How can an antibody grip a surface that is oily in one place and charged in the next? The target, a 2Fe-2S ferredoxin from an Acidobacteriota bacterium, presents a cysteine-bearing loop, a proline-rich stretch with a tryptophan, and an acidic helix, all within one site.

Target sequence: MPKITILPDTVSGEIESGTNLLKGAEILGIELLHSCGGLAACTTCRIIVKEGHENLSPIKLAEEEVLAETGILHSHRLACQARVFGDVIFERPVWPPGPHSGLTGD

Starting antibody Fv: VH: QVQLQESGPGLVKPSETLSLTCAVSGYSIYSYVTFGWIRQPPGKGLEWIGSIDLYGLPFYNPSLKSRVTISVDTSKNQFSLKLSSVTAADTAVYYCAGMGKTERRSWNWGQGTLVTVSS VL: QSVLTQPPSVSAAPGQKVTISCSGSSSNTESLIFSWYQQLPGTAPKKLIYDNNKRASGIPDRFSGSKSGTSATLGITGLQTGDEADYYCGTFYRPGRYVFGGGTKLEIK

Predicted complex (target, then binder):
Amino acid sequence: MPKITILPDTVSGEIESGTNLLKGAEILGIELLHSCGGLAACTTCRIIVKEGHENLSPIKLAEEEVLAETGILHSHRLACQARVFGDVIFERPVWPPGPHSGLTGD
Amino acid sequence: QVQLQESGPGLVKPSETLSLTCAVSGYSIYSYVTFGWIRQPPGKGLEWIGSIDLYGLPFYNPSLKSRVTISVDTSKNQFSLKLSSVTAADTAVYYCAGMGKTERRSWNWGQGTLVTVSS
Amino acid sequence: QSVLTQPPSVSAAPGQKVTISCSGSSSNTESLIFSWYQQLPGTAPKKLIYDNNKRASGIPDRFSGSKSGTSATLGITGLQTGDEADYYCGTFYRPGRYVFGGGTKLEIK
Repeated sequence: MPKITILPDTVSGEIESGTNLLKGAEILGIELLHSCGGLAACTTCRIIVKEGHENLSPIKLAEEEVLAETGILHSHRLACQARVFGDVIFERPVWPPGPHSGLTGD
Repeated sequence: QVQLQESGPGLVKPSETLSLTCAVSGYSIYSYVTFGWIRQPPGKGLEWIGSIDLYGLPFYNPSLKSRVTISVDTSKNQFSLKLSSVTAADTAVYYCAGMGKTERRSWNWGQGTLVTVSS
Repeated sequence: QSVLTQPPSVSAAPGQKVTISCSGSSSNTESLIFSWYQQLPGTAPKKLIYDNNKRASGIPDRFSGSKSGTSATLGITGLQTGDEADYYCGTFYRPGRYVFGGGTKLEIK
């Protein structure tokens, strides 16, 4: 089973192949915010893949367009659009700036 | 009760910058994931100006993009709108709004504030 | 040139039923998920329907929503004089935008 690792939380776990990273994070107790609920119409569920980008489903047109609109296509994926098929390490956005452990479950 | 309340000058001179703040009260700003500004000229329909997520990344209406800045300050439970180089065409009721973690993909509205652009 | 087209007005008698349409103007609207908002005269909009067909908290079941293809529909039964308002559909629109329909004025006669 694919193992996902979420930074900065440093939480890891095995997730069923084909699961998107938004759901995978939820299974591991890590909340990733999302506005449009997986429609690829916003970038709130954005992540930075640190390792294992080849183990994610390819970027499709809708995800590409919204990431390009915000200028982050070169550095981000949408967790709701990225399905995992092998080990991945990714970093989630942090709010407020600096430490905020109350929202991470850790 | 979570509430959204607009504040700022009701009268702005042409060519100046319209500046509004939306205060989130009654619950944490973290009850929302996206914040927006929507305006309505007198007697006309709703126009989305732009949105910003809790992390600070905005989207803007293309017709306004060159003149609009939206920002969020989670430490103050506030987000803001600046619209530069205003004209009489920018006279409208301005609403702040939020999208929460429940009833997703839909706006919860503030009360609105009329901003008039006039000499 | 609204992405979402609504009739400018509809009218009906008290106790009757109306529907209000909201139509996408291009084929890329097939995947959209619609919300509906009521704006009573002189007030801020209020959410009626989200996720095409789910009523917001506190909204009576005589308000309903549906979607077929690129069109969304708001249904209102048992019309009351207090339902006289403007009604707007809205949706996320790629890339990263939100759009409203032009609004429909409901007159109760």

All structures and outcomes here are computed, not measured, and real binding may differ. Binder residues are marked HC (heavy chain) or LC (light chain) and numbered sequentially along each chain; unmarked residues are the target's. Each round mutates the working design, meaning the best so far.

## Round 1

Q: What do HC R105L and LC I33V do to the predicted interaction?

A: They loosen it greatly and are dropped. HC R105 hydrogen-bonds to the backbone of C36 and G37, whereas leucine only rests against S35 and C36. LC V33 keeps its contact with L39, but HC K65 loses its salt bridge to E69 as LC arginines take over. The missing hydrogen bonds are a plausible cause, though neither mutation is tested alone.

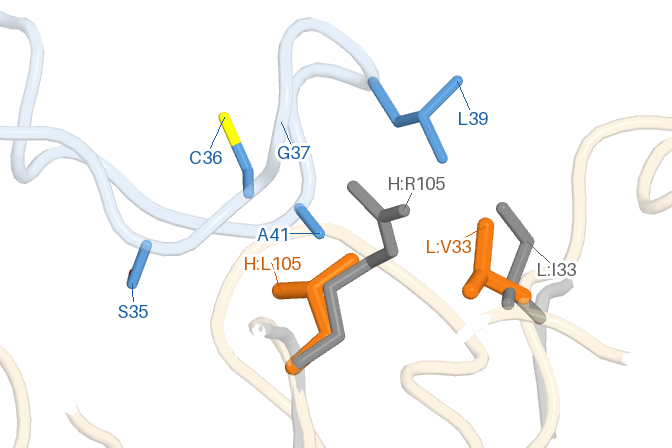
HC R105L and LC I33V near S35, C36, G37 and L39, with old side chains gray, new ones orange and target residues blue. These views use one predicted model apiece and draw its polar contacts as dashes; the description keeps to bonds found in a majority of the models.

## Round 2

Q: What consequence do HC L57W and HC F59N have for binding?

A: Predicted binding becomes much weaker. The tryptophan keeps R46 but trades T70 for I72 and the target's tail. Asparagine only grazes T43 and T70, where phenylalanine covered a patch from C42 to the helix. The binder shifts, perhaps from added bulk beside lost nonpolar surface.

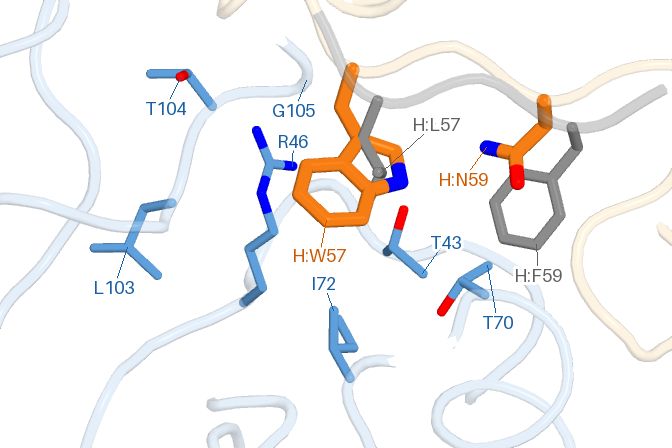
HC L57W and HC F59N with T43, R46, T70, I72 and L103.

## Round 3

Q: Do LC R94Y and LC G96A make a stronger or a weaker candidate?

A: Weaker, the prediction suggests. Tyrosine gains a hydrogen bond to E65 but leaves A41. Alanine touches E69 and lacks the glycine's backbone hydrogen bond to A41. HC F59 also loses contact with V66 and E69, so the new contacts apparently fail to repay the losses.

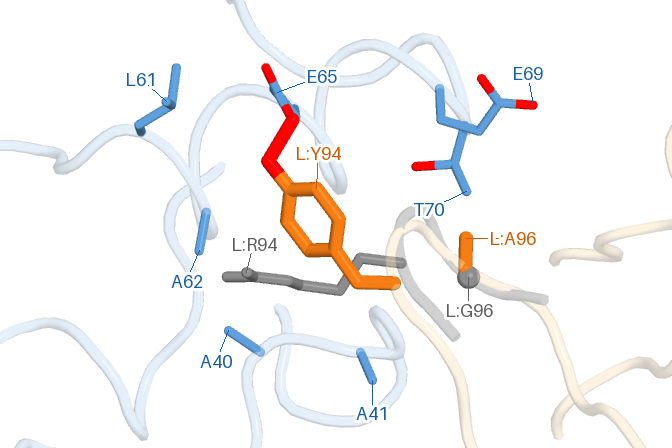
LC R94Y and LC G96A with A41, A62, E65 and E69.

## Round 4

Q: Are HC Y30R and HC V33R predicted to strengthen or weaken binding?

A: To weaken it severely. HC Y30 lies against W95 and P96, and HC V33 against L33 and S35. With both arginines, the model cannot place the binder reliably. Long, charged side chains may suit these largely nonpolar surfaces poorly.

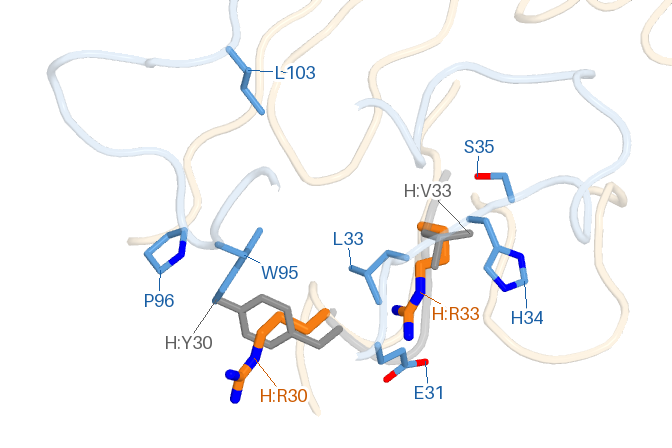
HC Y30R and HC V33R with L33, S35, W95 and P96.

## Round 5

Q: Which is predicted to bind more tightly, HC F59L or the working design?

A: HC F59L, which is carried forward. Leucine keeps C42 and T70 while giving up T43, V66 and E69, and HC K65 gains a hydrogen bond to the E69 backbone. A smaller nonpolar side chain may let its neighbours settle better, even while touching less itself.

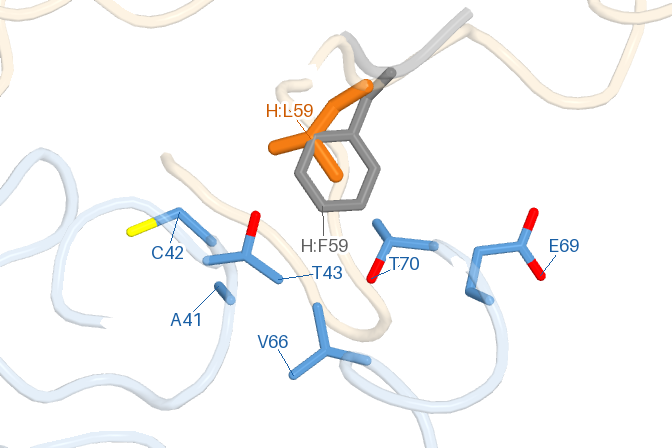
HC F59L with C42, T43, V66, E69 and T70.

## Round 6

Q: What do HC R104Q and LC S31D do to the modelled interaction?

A: They tighten it, and both join the working design. Glutamine only brushes H34, giving up the arginine's hydrogen bond to that residue's backbone. The aspartate sits against L39, which serine scarcely reached, while LC I33 loses that contact. These exchanges do not clearly explain the gain, and neither mutation can claim it alone.

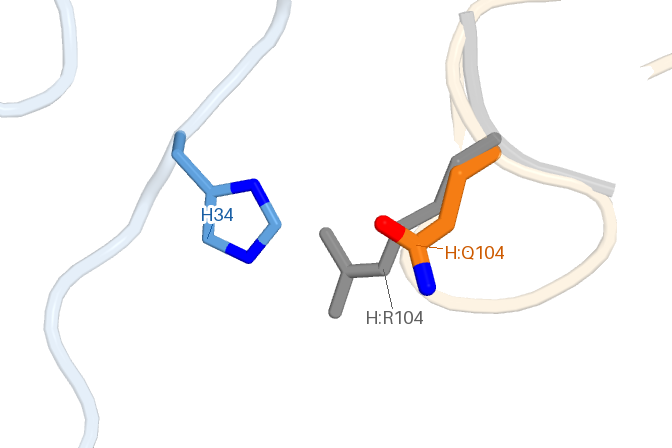
HC R104Q beside H34.

## Round 7

Q: What consequence does HC Y55F have for binding?

A: Essentially none is predicted, so tyrosine stays. Phenylalanine keeps L33, P93, V94 and W95, exchanging R46 for P96. The ring seems to do the work in this nonpolar patch, with little need for the hydroxyl.

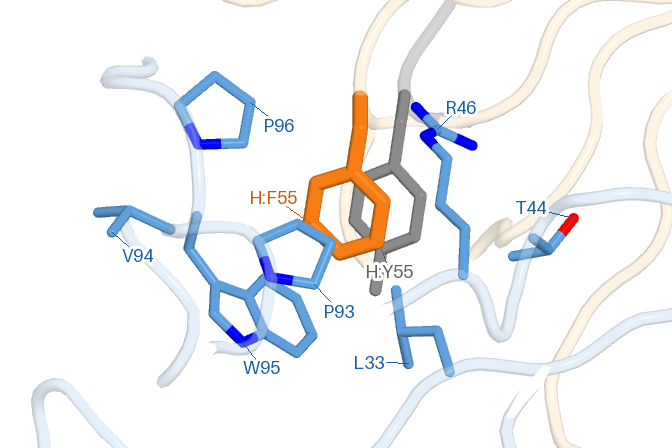
HC Y55F with L33, R46, P93, V94, W95 and P96.

## Round 8

Q: Is LC R97L a stronger or a weaker candidate?

A: Weaker, according to the model. Both arginine and leucine merely graze A41, and other positions even gain contacts. The interface offers no clear explanation.

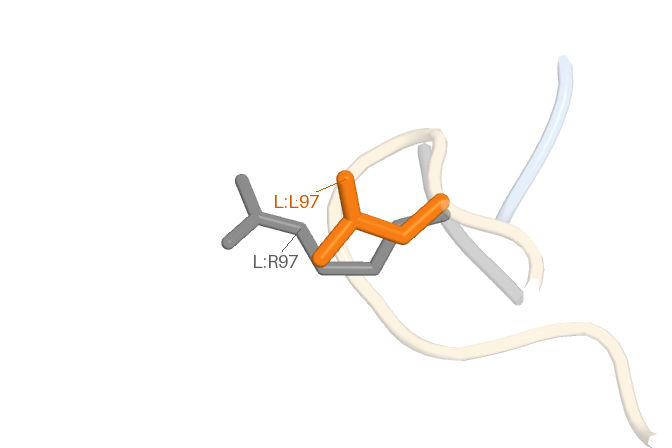
LC R97L, with no target residue near enough to draw.

## Round 9

Q: Are HC R105K and LC F92L predicted to strengthen or weaken binding?

A: To weaken it. Lysine keeps C36 and gains L39 and a backbone hydrogen bond with S35, but leaves G37. Leucine keeps C36 and trades S35 for A41. Elsewhere, HC K65 and LC R94 lose hydrogen bonds to the target's backbone. Preserving charge and nonpolar character is apparently not enough for this pair, so shape may matter too.

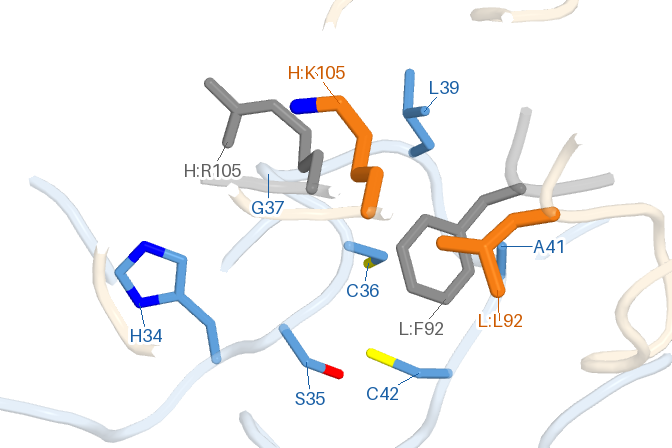
HC R105K and LC F92L with S35, C36, G37, L39 and A41.

## Round 10

Q: Which is expected to bind more tightly, LC R94I or the working design?

A: The working design. LC R94 hydrogen-bonds to the L39 backbone, while isoleucine, whose side chain cannot donate a hydrogen bond, touches A62 instead. LC D31 also loses L39. Arginine's reach toward this loop probably helps, which fits round 3, where tyrosine engages the helix instead.

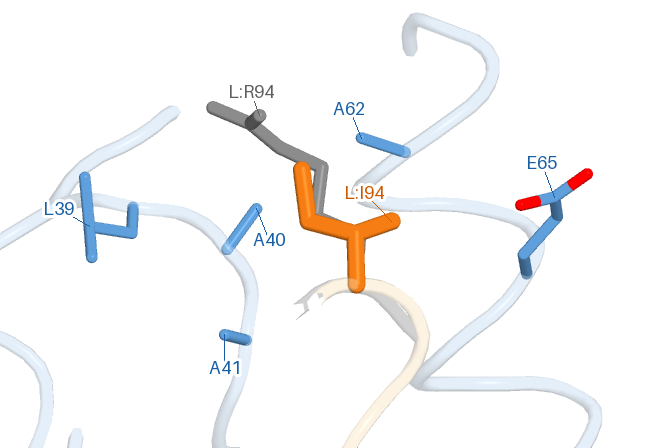
LC R94I with L39, A41 and A62.

## Round 11

Q: What does LC R97Y do to the predicted interaction?

A: Nothing notable, and arginine stays. Tyrosine reaches E69 and hydrogen-bonds to it, but HC Y30 and HC L54 lose W95, so gains and losses may cancel. Given round 8, this position may prefer a side chain capable of hydrogen bonding, charged or not.

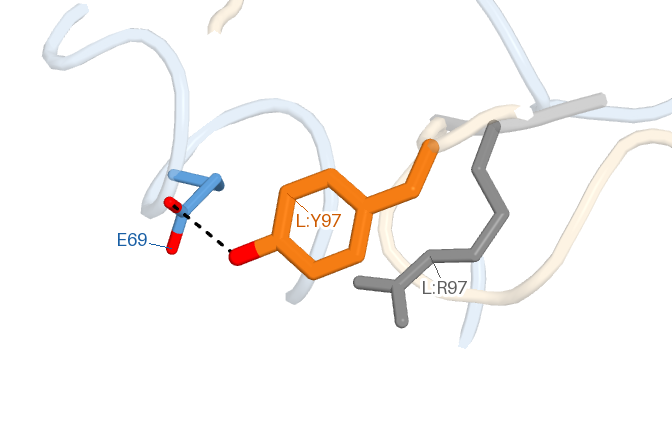
LC R97Y beside E69.

## Round 12

Q: What consequence do HC Y30F and HC L57V have for binding?

A: Predicted binding becomes weaker. Phenylalanine still lies against W95 and P96, and valine keeps R46 while adding T70. Either the missing hydroxyl or the shorter side chain could matter, but the contacts do not reveal the cause.

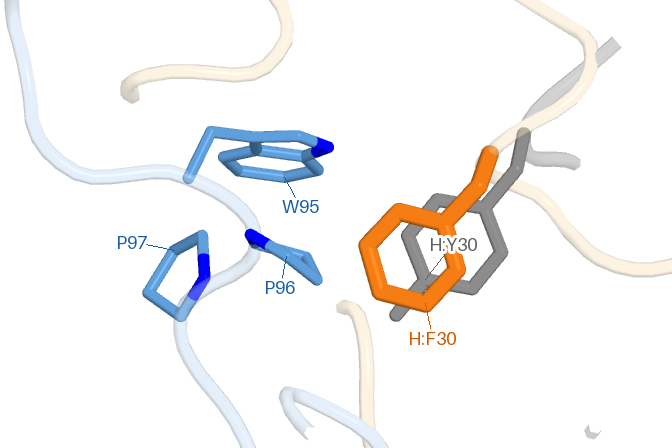
HC Y30F with W95, P96 and P97.

## Round 13

Q: Do HC Y55S and HC L59F make a stronger or a weaker candidate?

A: Far weaker in the prediction, with no dependable binding arrangement. Serine is too small to span the patch from L33 to W95 as tyrosine does. Restoring phenylalanine near C42 undoes round 5, but the starting design docks with that residue, so the lost ring is the likelier main cause.

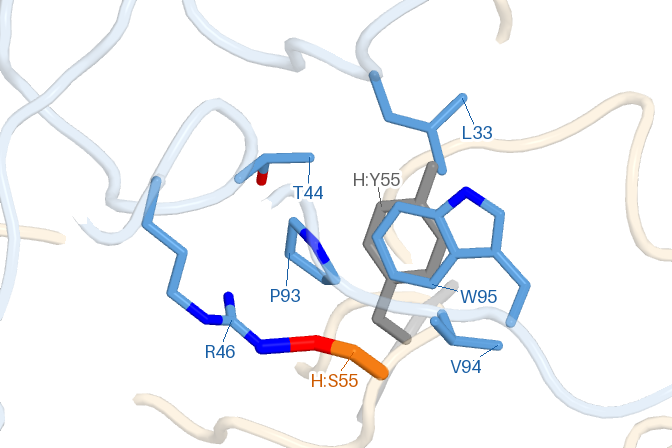
HC Y55S with L33, R46, P93, V94 and W95.

## Round 14

Q: Are HC Y55R and LC G96A predicted to strengthen or weaken binding?

A: To weaken it greatly. Arginine touches P93, W95 and P97 but loses L33 and V94, and it brings a positive charge close to R46. Alanine rests on V66, which glycine only skimmed. Repulsion and poorer nonpolar cover are plausible causes, though the alanine may contribute.

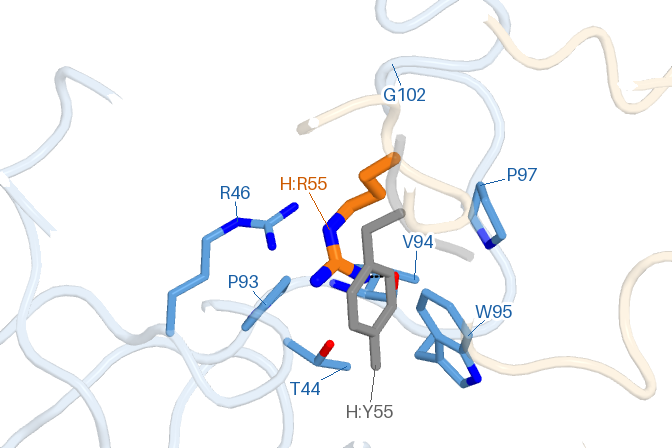
HC Y55R with R46, P93, V94, W95 and P97.

## Round 15

Q: Which is predicted to bind more tightly, the working design or the variant with HC Y30F and HC D53G?

A: The working design, by a wide margin. Glycine removes the aspartate's salt bridge to R46 and most of its contact with T44. The binder shifts, and phenylalanine meets P99 and H100 instead of W95 and P96. Since HC F30 stays in place in round 12, the lost salt bridge probably drives the movement.

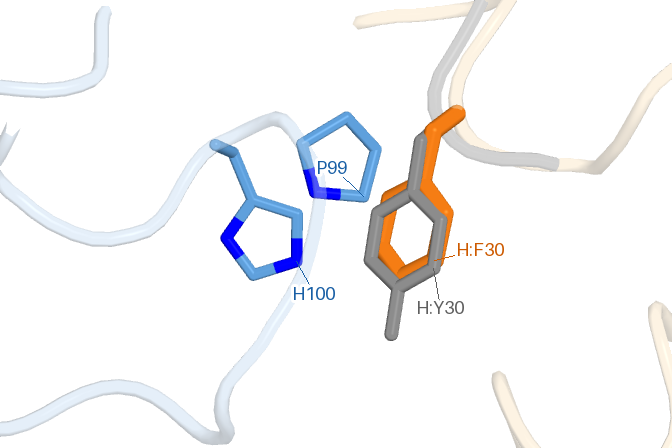
HC Y30F near P99 and H100, with the old binder laid onto the new pose.

## Round 16

Q: What do HC V33Q and HC M99E do to the modelled interaction?

A: They tighten it, and both are kept. Glutamine preserves the valine's contact with L33 and adds a hydrogen bond to the H34 backbone. Glutamate hydrogen-bonds to S35, where methionine had no lasting contact. HC Q104 and HC R105 also gain hydrogen bonds to H34. This polar network likely explains the pair's benefit.

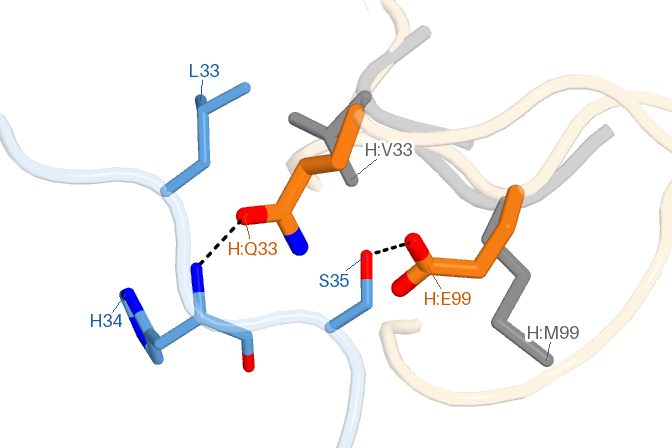
HC V33Q and HC M99E with L33, H34 and S35.

## Round 17

Q: What consequence does LC G96E have for binding?

A: Little is predicted, so glycine stays. Its backbone hydrogen bond to A41 disappears, and glutamate finds no stable partner. The binder shifts, losing the link between HC T34 and S35 while HC T74 gains a hydrogen bond to W95, which may compensate.

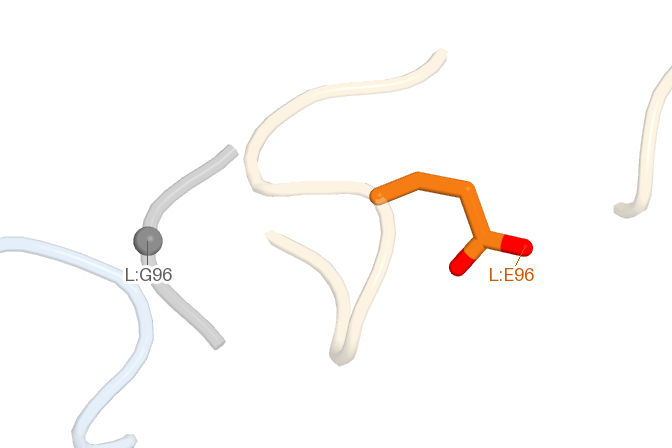
LC G96E, with the old binder laid onto the new pose and no target residue near enough to draw.

## Round 18

Q: Is LC G96N a stronger or a weaker candidate?

A: Neither; it is modelled as about equivalent and is not adopted. Asparagine also loses the A41 bond without finding a partner. LC R97 forms a salt bridge to E69 as HC K65 loses its own. The glycine's bond thus seems dispensable in this design.

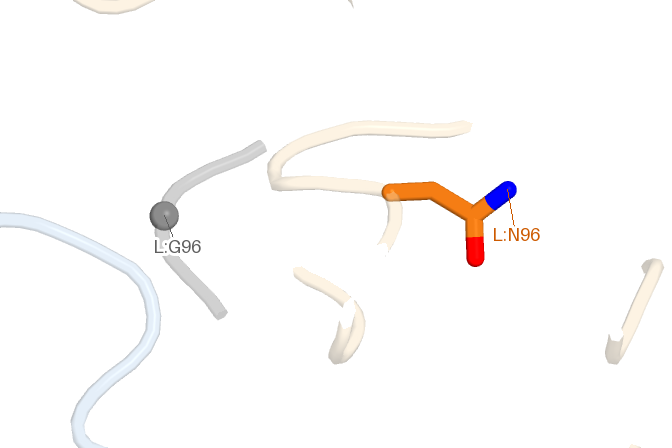
LC G96N, with the old binder laid onto the new pose and no target residue close enough to show.

## What the target asks of a binder

The best design is the one from round 16, predicted to bind far better than the start and with a confidently modelled interface. It carries HC V33Q, HC F59L, HC M99E, HC R104Q and LC S31D.

Final sequence: VH: QVQLQESGPGLVKPSETLSLTCAVSGYSIYSYQTFGWIRQPPGKGLEWIGSIDLYGLPLYNPSLKSRVTISVDTSKNQFSLKLSSVTAADTAVYYCAGEGKTEQRSWNWGQGTLVTVSS VL: QSVLTQPPSVSAAPGQKVTISCSGSSSNTEDLIFSWYQQLPGTAPKKLIYDNNKRASGIPDRFSGSKSGTSATLGITGLQTGDEADYYCGTFYRPGRYVFGGGTKLEIK

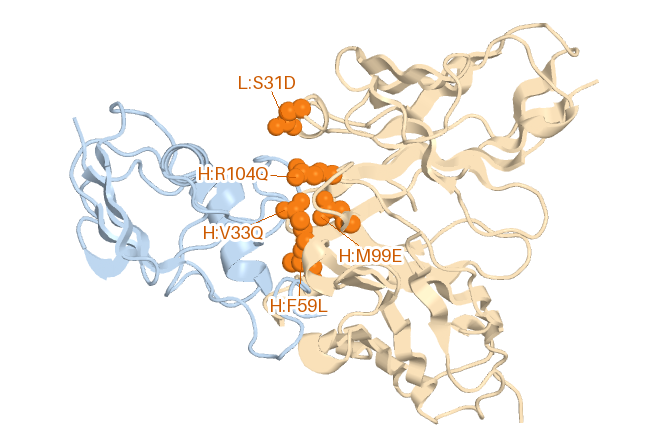
The final complex, with the target pale blue, the binder pale orange and side chains that differ from the start as orange spheres.

The predictions favor an aromatic ring at HC 55 against L33 and P93 to W95, flanked by HC L54 and HC Y30. Nearby, they favor keeping HC D53 paired with R46. Close to C42, leucine at HC 59 does better than phenylalanine.

Along H34 to G37, they favor hydrogen-bonding side chains: HC Q33, HC T34, HC E99, HC Q104 and HC R105, with LC F92 packed alongside. LC R94 reaches the L39 backbone, while HC K65 and HC K101 pair with E69 and E31. LC 96 tolerates glutamate or asparagine, and LC 97 tolerates tyrosine.

The predictions disfavor isoleucine at LC 94 and leucine at LC 97. Paired mutations, where blame is less certain, also warn against a tiny or positive residue at HC 55, removing the acid at HC 53, arginines at HC 30 and HC 33 together, and replacing HC R105. Touching more of the target is not enough; the favored designs match nonpolar patches with nonpolar side chains and supply hydrogen bonds to the exposed loop.